User: The target is the archaeal acetyl-CoA decarbonylase/synthase complex subunit epsilon: MATDPWQRAEIPGPVKASVITKSDVVVALLKKAKRPILVVGHEAAKMDIGGEKLIDYIIRLAKAKNIPVVATAHTIKEFVDRGYTPAAWMPAVDIGQRLLDPEWKGLDGQGQYDLALFVGMPYYMEWVILASLKHYALNTKTISLDRYFQPHATWSFPNLSVDEYRKRLKEVLEKLGGE

The starting nanobody, numbered sequentially, is: QVQLQESGGGLVQAGGSLRLSCAASGSISSIIFTGWYRQAPGKEREFVAGIDSDGNTPYADSVKGRFTISRDNAKNTVYLQMNSLKPEDTAVYYCAVFVVSRIGSNTKRYKLSFYWGQGTQVTVSS

A model of the two together, with the target as the first chain:
């Protein structure tokens, strides 16, 4: 009987992300996190959300809760041009692999993160990274802050129009620091 | 180490059907996602359809309702049934897998890897 050995792991069944219906959920999760990290994909660098740039909201979010930012390869220029220096720069697969590693000392040598937020990765790259974390990084919760639902996150926005997305991000920022 | 063998491409008239196959061999127990991607001349590679280890089957909007992905675990093969083909579906189709594997037997460290097939041409004539 040559069943697949990985099928015997205690991998959760088809559990899907909890849908974020209120900005308060994101705020509460950030307030509870001891070691949050924010992973930013290259699509965030060029995304316009109704006359404003998504990356500006990401920088404000990172500053509001002092969240270290990991820029993927193509976003570093956009951060630097705005006077913001990410904590690290690396390919998406690399940060995914580090988050999977229980022995990773983090960007600052203080250990692994307990909350990882994702925004702006190509949808199916983010999907597979979130799926791997769901199944193998059991001590790290994840949030997708993209405007399309990510089923393998712990929490994700539902599918949102650009205007709804901007409103939700603004609400999160306002509630975190009066922005 | 995963090897992928794609097959099933070819020339077909608009409105026709093709079935692509992606057979995986090697260290296949760690595959958590199998996807089909395509690249038309002068365009960037784009996602078409996928199937993950939980059985979710995401599709690109351009192919929803026309393409169906499925998996035969006994043969370690993922299929893409392409119906109602259009000239704009003309491209080289690539199978890819995303793999999570353990690094060594005495550790809970994992390696992430992405493996690509060689591609199979699909041409849809008007």
């Amino acid at each position: 009987m040559a069943t697949d050995p990985w099928q015997r792991a205690e991998i959760p069944g088809p559990v899907k992300a909890s849908v974020i219906t209120k900005s308060d959920v994101v705020v509460a999760l950030l307030k509870k996190a001891k070691r949050p990290i924010l992973v930013v994909g290259h699509e965030a660098a060029k995304m316009d959300i109704g006359g404003e740039k998504l990356i500006d909201y990401i920088i404000r979010l990172a500053k509001a809760k002092n969240i270290p930012v990991v820029a993927t390869a193509h976003t570093i220029k956009e951060f630097v041009d705005r006077g913001y220096t990410p904590a690290a720069w690396m390919p998406a697969v690399d940060i995914g692999q580090r988050l999977l590693d229980p022995e990773w000392k983090g960007l600052d040598g203080q250990g692994q993160y307990d909350l990882a937020l994702f925004v702006g990765m190509p949808y199916y790259m983010e999907w597979v990274i979130l799926a791997s974390l769901k199944h193998y990084a059991l001590n790290t919760k994840t949030i997708s802050l993209d405007r399309y639902f990510q089923p393998h996150a712990t929490w994700s926005f539902p599918n949102l129009s650009v205007d709804e997305y901007r409103k939700r991000l603004k609400e999160v920022l306002e509630k975190l620091g009066g922005e | 180490q995963v090897q992928l063998q794609e097959s099933g491409g070819g020339l077909v008239q608009a409105g026709g059907s093709l079935r692509l196959s992606c057979a995986a061999s090697g260290s296949i127990s760690s595959i958590i996602f199998t996807g089909w991607y395509r690249q038309a001349p002068g365009k960037e590679r784009e996602f078409v359809a996928g199937i993950d280890s939980d059985g979710n089957t995401p599709y690109a909007d351009s192919v929803k309702g026309r393409f169906t992905i499925s998996r035969d675990n006994a043969k370690n093969t993922v299929y893409l049934q392409m119906n109602s083909l259009k000239p704009e579906d003309t491209a080289v189709y690539y199978c890819a897998v995303f793999v999570v594997s353990r690094i060594g037997s005495n550790t809970k460290r994992y390696k992430l890897s992405f493996y690509w097939g060689q591609g199979t041409q699909v041409t849809v004539s008007s």

Model: All structures and binding effects here are computed, and only experiments could confirm them.

User: What do V100G and L112E do to the nanobody?

Model: Predicted affinity is much lower, and the mutant has no reliable placement. In the baseline's CDR3, Val100 rests against target Tyr136, and Leu112 against target Val93, Gly96, Gln97 and Leu100. Removing one side chain and putting a charge in that largely nonpolar patch could both be costly.

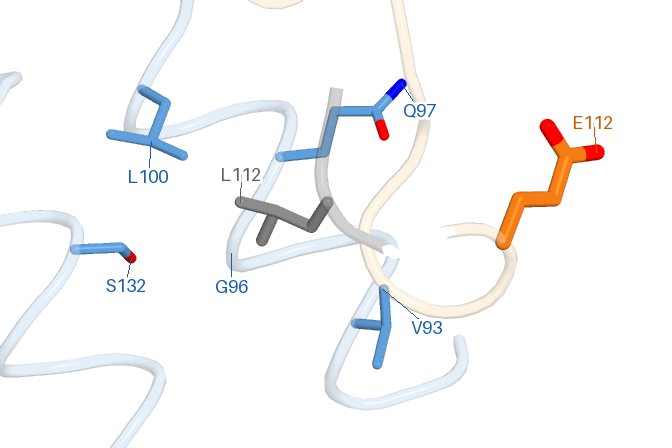
L112E overlaid on the earlier pose near target Val93, Gly96, Gln97 and Leu100, with the old side chain gray, the new orange and the target blue. Dashes in these pictures mark polar contacts in a single prediction; only those that persist from model to model count as bonds in the text.

User: What about K111R and F114Y, also in CDR3?

Model: Together they give much higher predicted affinity and become the baseline. Arg111 lies against target Gln97, which lysine only grazed, and Tyr114 reaches target Val93, whereas phenylalanine had no stable contact. Binder Phe98 gains target Met125, though Asp54 loses target His152 and Tyr110 loses target Leu100. Either mutation could be responsible for the improvement.

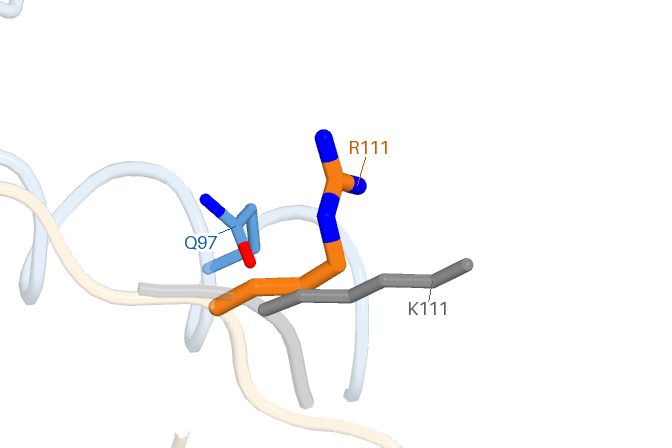
K111R beside target Gln97.

User: How does T34M in CDR1 fare with S53N, D54S and G55N in CDR2?

Model: Predicted affinity falls sharply, and the nanobody shifts. Binder Asp54 gives up a salt bridge to target Lys134, with serine meeting target Pro14 instead. Asn53 loses serine's faint touch on target His135, Asn55 brushes target Asp4, and position 34 stays out of contact. The lost charge is a plausible cause.

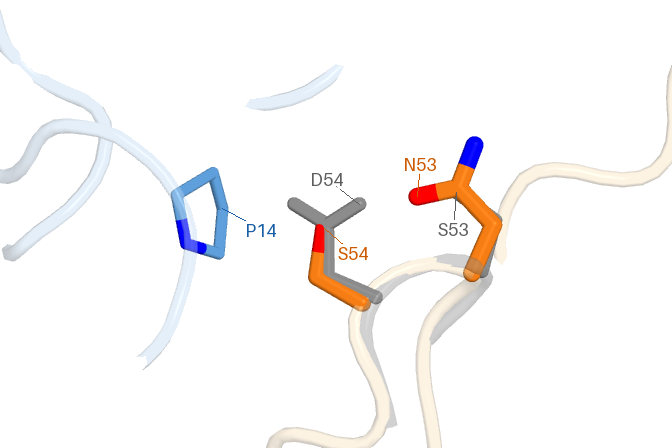
D54S and S53N with target Pro14, the old binder overlaid on the new pose.

User: And R111P with Y114I?

Model: This mutant is predicted to bind much more weakly, with no dependable pose. It replaces the side chains that meet target Gln97 and Val93. Proline may also constrain the loop, and isoleucine lacks tyrosine's reach.

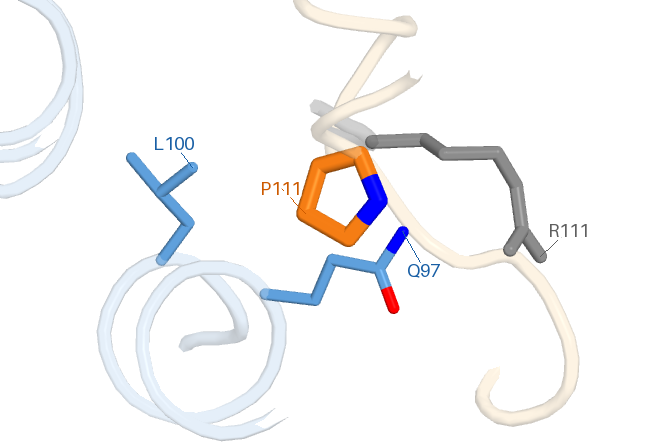
R111P near target Gln97 and Leu100.

User: Suppose the pair is Y110K and Y114L?

Model: Predicted affinity is lower. Binder Lys110 keeps tyrosine's backbone hydrogen bond to target Gln97 and its contact with target Tyr136, but Leu114 loses target Val93. That points toward position 114, although lysine may also be a poorer partner for an aromatic ring.

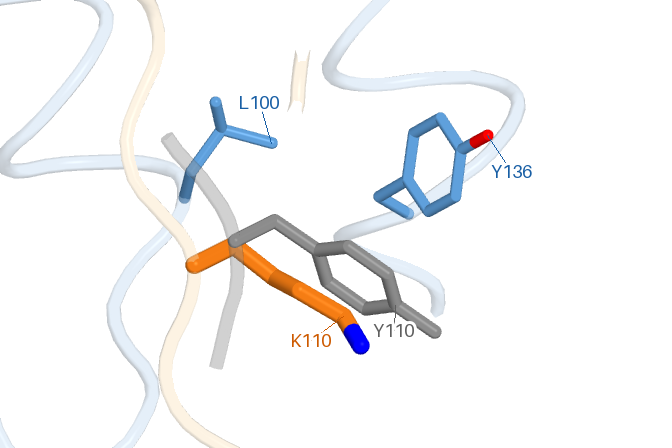
Y110K near target Leu100 and Tyr136.

User: What happens with V99T and K108R in CDR3?

Model: Predicted affinity rises, and the baseline takes on both mutations. Binder position 99 has no lasting target contact either way, and arginine at 108 skims target Pro102 just as lysine did. The contacts do not explain the gain.

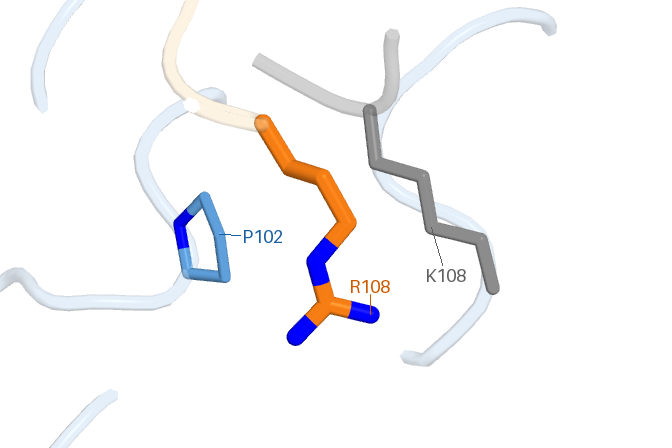
K108R beside target Pro102.

User: How about P58F and F98D?

Model: The result is much lower predicted affinity and an uncertain pose. Baseline Pro58, in CDR2, nestles against target Tyr123 and Trp127, while Phe98, in CDR3, covers target Tyr124, Met125 and Val128. Aspartate probably suits that hydrophobic surface poorly, and a phenyl ring may not fit proline's place.

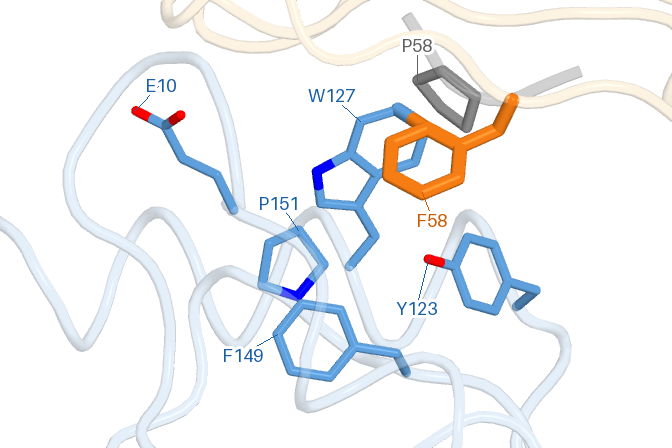
P58F among target Glu10, Tyr123, Trp127, Phe149 and Pro151.

User: What do D52E, Y59K, R111K and L112I do together?

Model: They lower predicted affinity greatly, leaving no trustworthy complex. In the baseline's CDR2, Asp52 hydrogen-bonds to target Trp127 and His152, and Tyr59 contacts target Glu10. Arg111 now only grazes target Gln97, while Leu112 sits on target Val93 and Gly96. Glutamate keeps the charge and isoleucine the hydrophobicity, so length and branching may matter, though Y59K could also account for the loss.

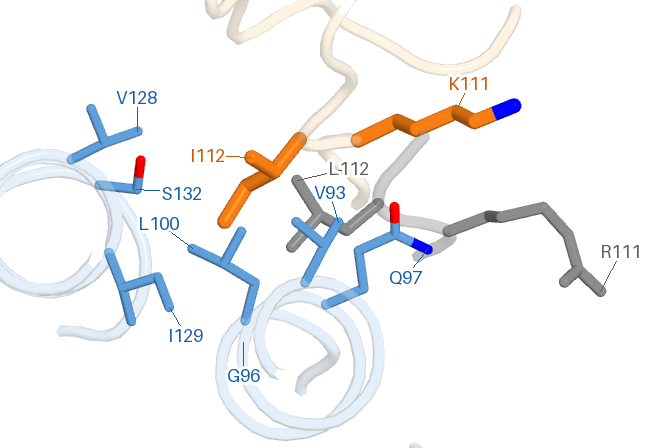
L112I and R111K near target Val93, Gly96, Gln97 and Leu100.

User: And D52M, T57N, F98D and L112P?

Model: Predicted affinity is far lower, and the binding arrangement is unresolved. Methionine cannot reproduce binder Asp52's hydrogen bonds, aspartate replaces the ring over target Met125, and proline removes leucine's bulk near target Val93. Binder Thr57 bonds to target Glu10 backbone to backbone, which asparagine could in principle preserve.

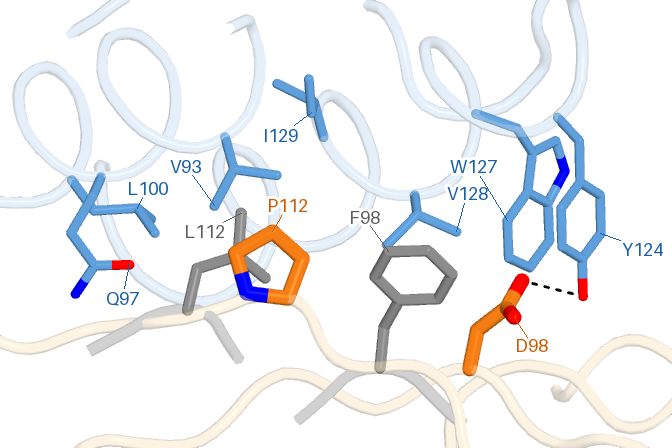
L112P and F98D near target Val93, Gln97, Tyr124 and Val128.

User: What if D52Y is paired with F98M?

Model: Predicted binding is much weaker, with no convincing pose. Tyrosine may be too large for binder Asp52's place beside target Trp127 and His152. Methionine keeps position 98 hydrophobic but lacks a flat ring to lay against target Tyr124, Met125 and Val128.

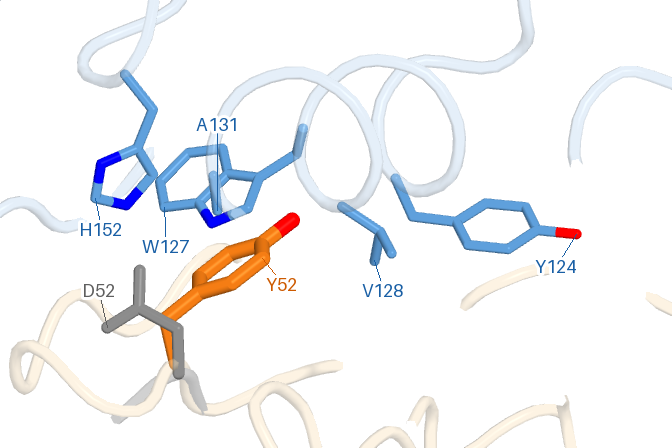
D52Y overlaid on the earlier pose near target Tyr124, Trp127 and His152.

User: How do F33Y, G55A, Y59D and F98D fare?

Model: Predicted affinity drops steeply, and the mutant cannot be placed with confidence. Baseline Phe33, in CDR1, lies on target Trp127 and Val128, and Gly55 brushes target Pro12. Asp59 would put a negative charge near target Glu10, and Asp98 another on the hydrophobic patch. With those present, the two smaller changes cannot be judged.

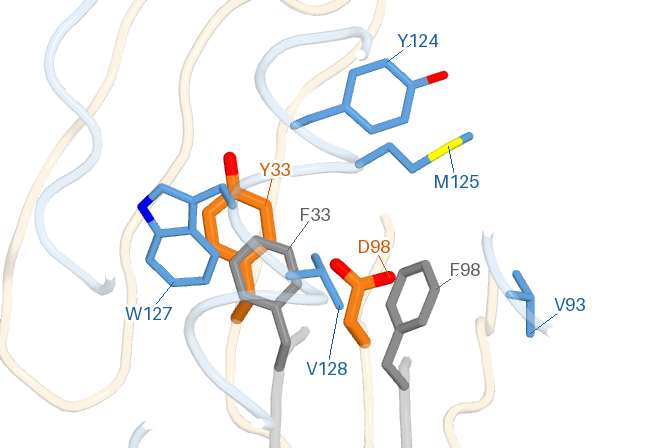
F33Y and F98D near target Tyr124, Met125, Trp127 and Val128.

User: What about I32V, F33W, D54N and N56V?

Model: Much lower affinity is predicted. The shorter binder Val32 loses target Ser132, while Trp33 keeps target Trp127 and Val128. Binder Asp54, which in this baseline forms a salt bridge with target Lys16 and a hydrogen bond to target His135, loses both as asparagine and merely grazes target His152. Val56 retains target Trp127, trades Pro12 for Pro14 and drops asparagine's hydrogen bond to His152. The polar losses may contribute.

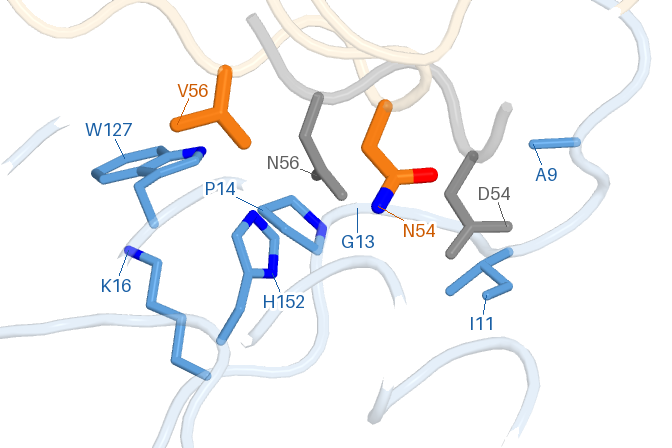
N56V and D54N near target Pro14, Lys16, Trp127 and His152.

User: And T57Y with R111Q?

Model: Predicted affinity is much lower, and the pose moves. Binder Tyr57 loses the backbone bond to target Glu10, while Gln111 touches target Gln97 as lightly as arginine did. Binder Phe98 slips off target Tyr124 and Met125. New contacts, from Asp54 to target Lys134 and His152 and from Tyr114 to target Met125, apparently do not compensate.

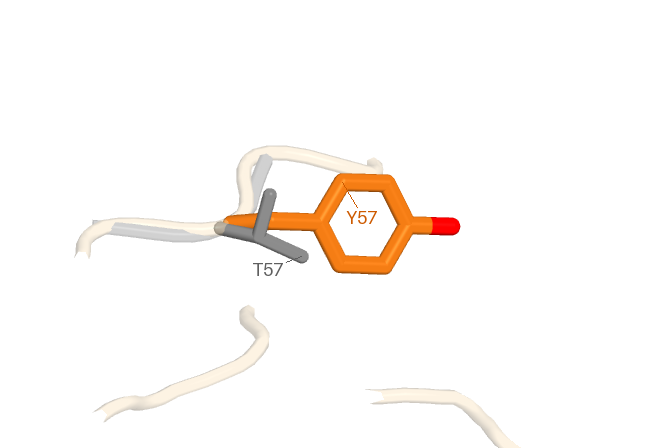
T57Y with the old binder overlaid on the new pose and no target residue close enough to draw.

User: What comes of N56G, F98Y, T107P and R108M?

Model: Predicted affinity is higher, so this mutant becomes the baseline. Binder Tyr98 keeps the ring on target Tyr124, Met125 and Val128, Pro107 makes a new contact with target Glu103, and Met108 still skims target Pro102. Gly56 only brushes target Pro12 and Trp127, and the hydrogen bond from this position to target His152 is gone, so it seems dispensable. Binder Val100 and Tyr110 gain target Leu100, and Asp54 gains target His152. CDR3 may be better seated, but no single mutation can be credited.

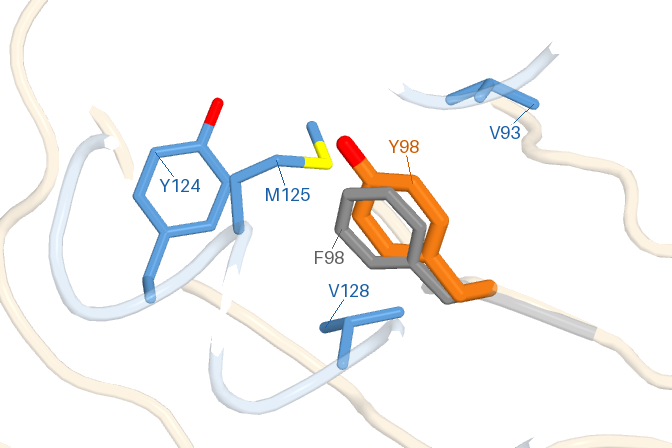
F98Y near target Val93, Tyr124, Met125 and Val128.

User: What do D52Q and Y110F do?

Model: They give far lower predicted affinity and no settled pose. Binder Tyr110 lies against target Leu100 and Tyr136 and bonds to target Gln97 through the backbone, all of which phenylalanine could plausibly keep. Suspicion falls more on the longer, neutral glutamine in place of binder Asp52.

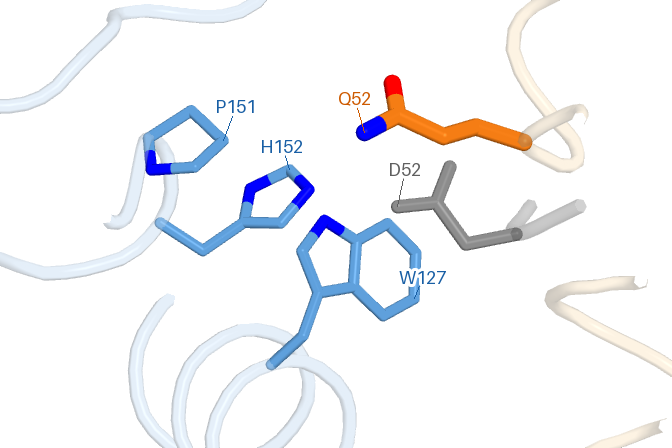
D52Q near target Trp127, Pro151 and His152.

User: And D52Q with Y110M?

Model: Predicted affinity is again much lower, with the placement unclear. Methionine removes the ring beside target Leu100 and Tyr136, but the shared D52Q suggests that disturbed hydrogen bonds to target Trp127 and His152 underlie both results. Neither mutant isolates it.

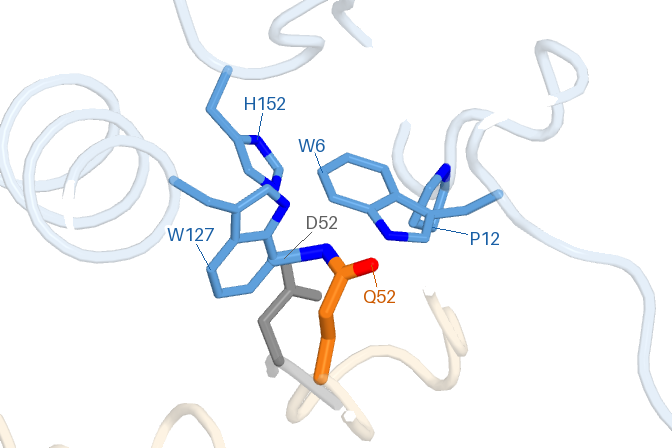
D52Q near target Trp6, Pro12, Trp127 and His152.

User: Which design comes out best overall?

Model: The one carrying N56G, F98Y, V99T, T107P, K108M, K111R and F114Y has a confidently modelled interface and much higher predicted affinity than the start: QVQLQESGGGLVQAGGSLRLSCAASGSISSIIFTGWYRQAPGKEREFVAGIDSDGGTPYADSVKGRFTISRDNAKNTVYLQMNSLKPEDTAVYYCAVYTVSRIGSNPMRYRLSYYWGQGTQVTVSS

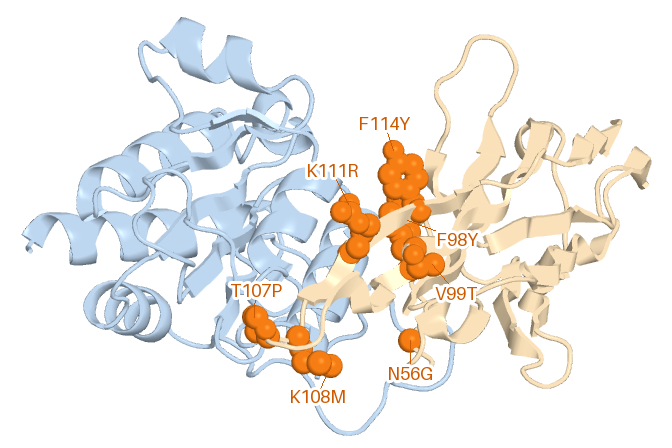
The final complex, with the target pale blue, the binder pale orange and side chains that differ from the start as orange spheres.

User: What does this target want from a binder?

Model: The predictions favor rings over the target's helical patch of Tyr123, Tyr124, Met125, Trp127 and Val128. The binder supplies Phe33, Pro58 and tyrosine or phenylalanine at 98, supported by framework Tyr37 and Phe47.

In CDR2, they favor short, acidic side chains: Asp52 hydrogen-bonding to target Trp127 and His152, and Asp54 to target His135. In CDR3, they favor Leu112 on target Val93 and Gly96, Tyr114 on Val93, and Val100 and Tyr110 on target Leu100 and Tyr136. Backbone bonds to target Gln97 and a salt bridge from binder Arg109 to target Asp101 add polar anchors, while peripheral binder positions 56, 107 and 108 tolerate change.

The predictions argue against longer side chains at binder 52, a neutral residue at 54, an acidic or nonaromatic one at 98, an aliphatic one at 114, and replacing Leu112. Every mutant combines mutations, so these preferences for individual positions remain inferences.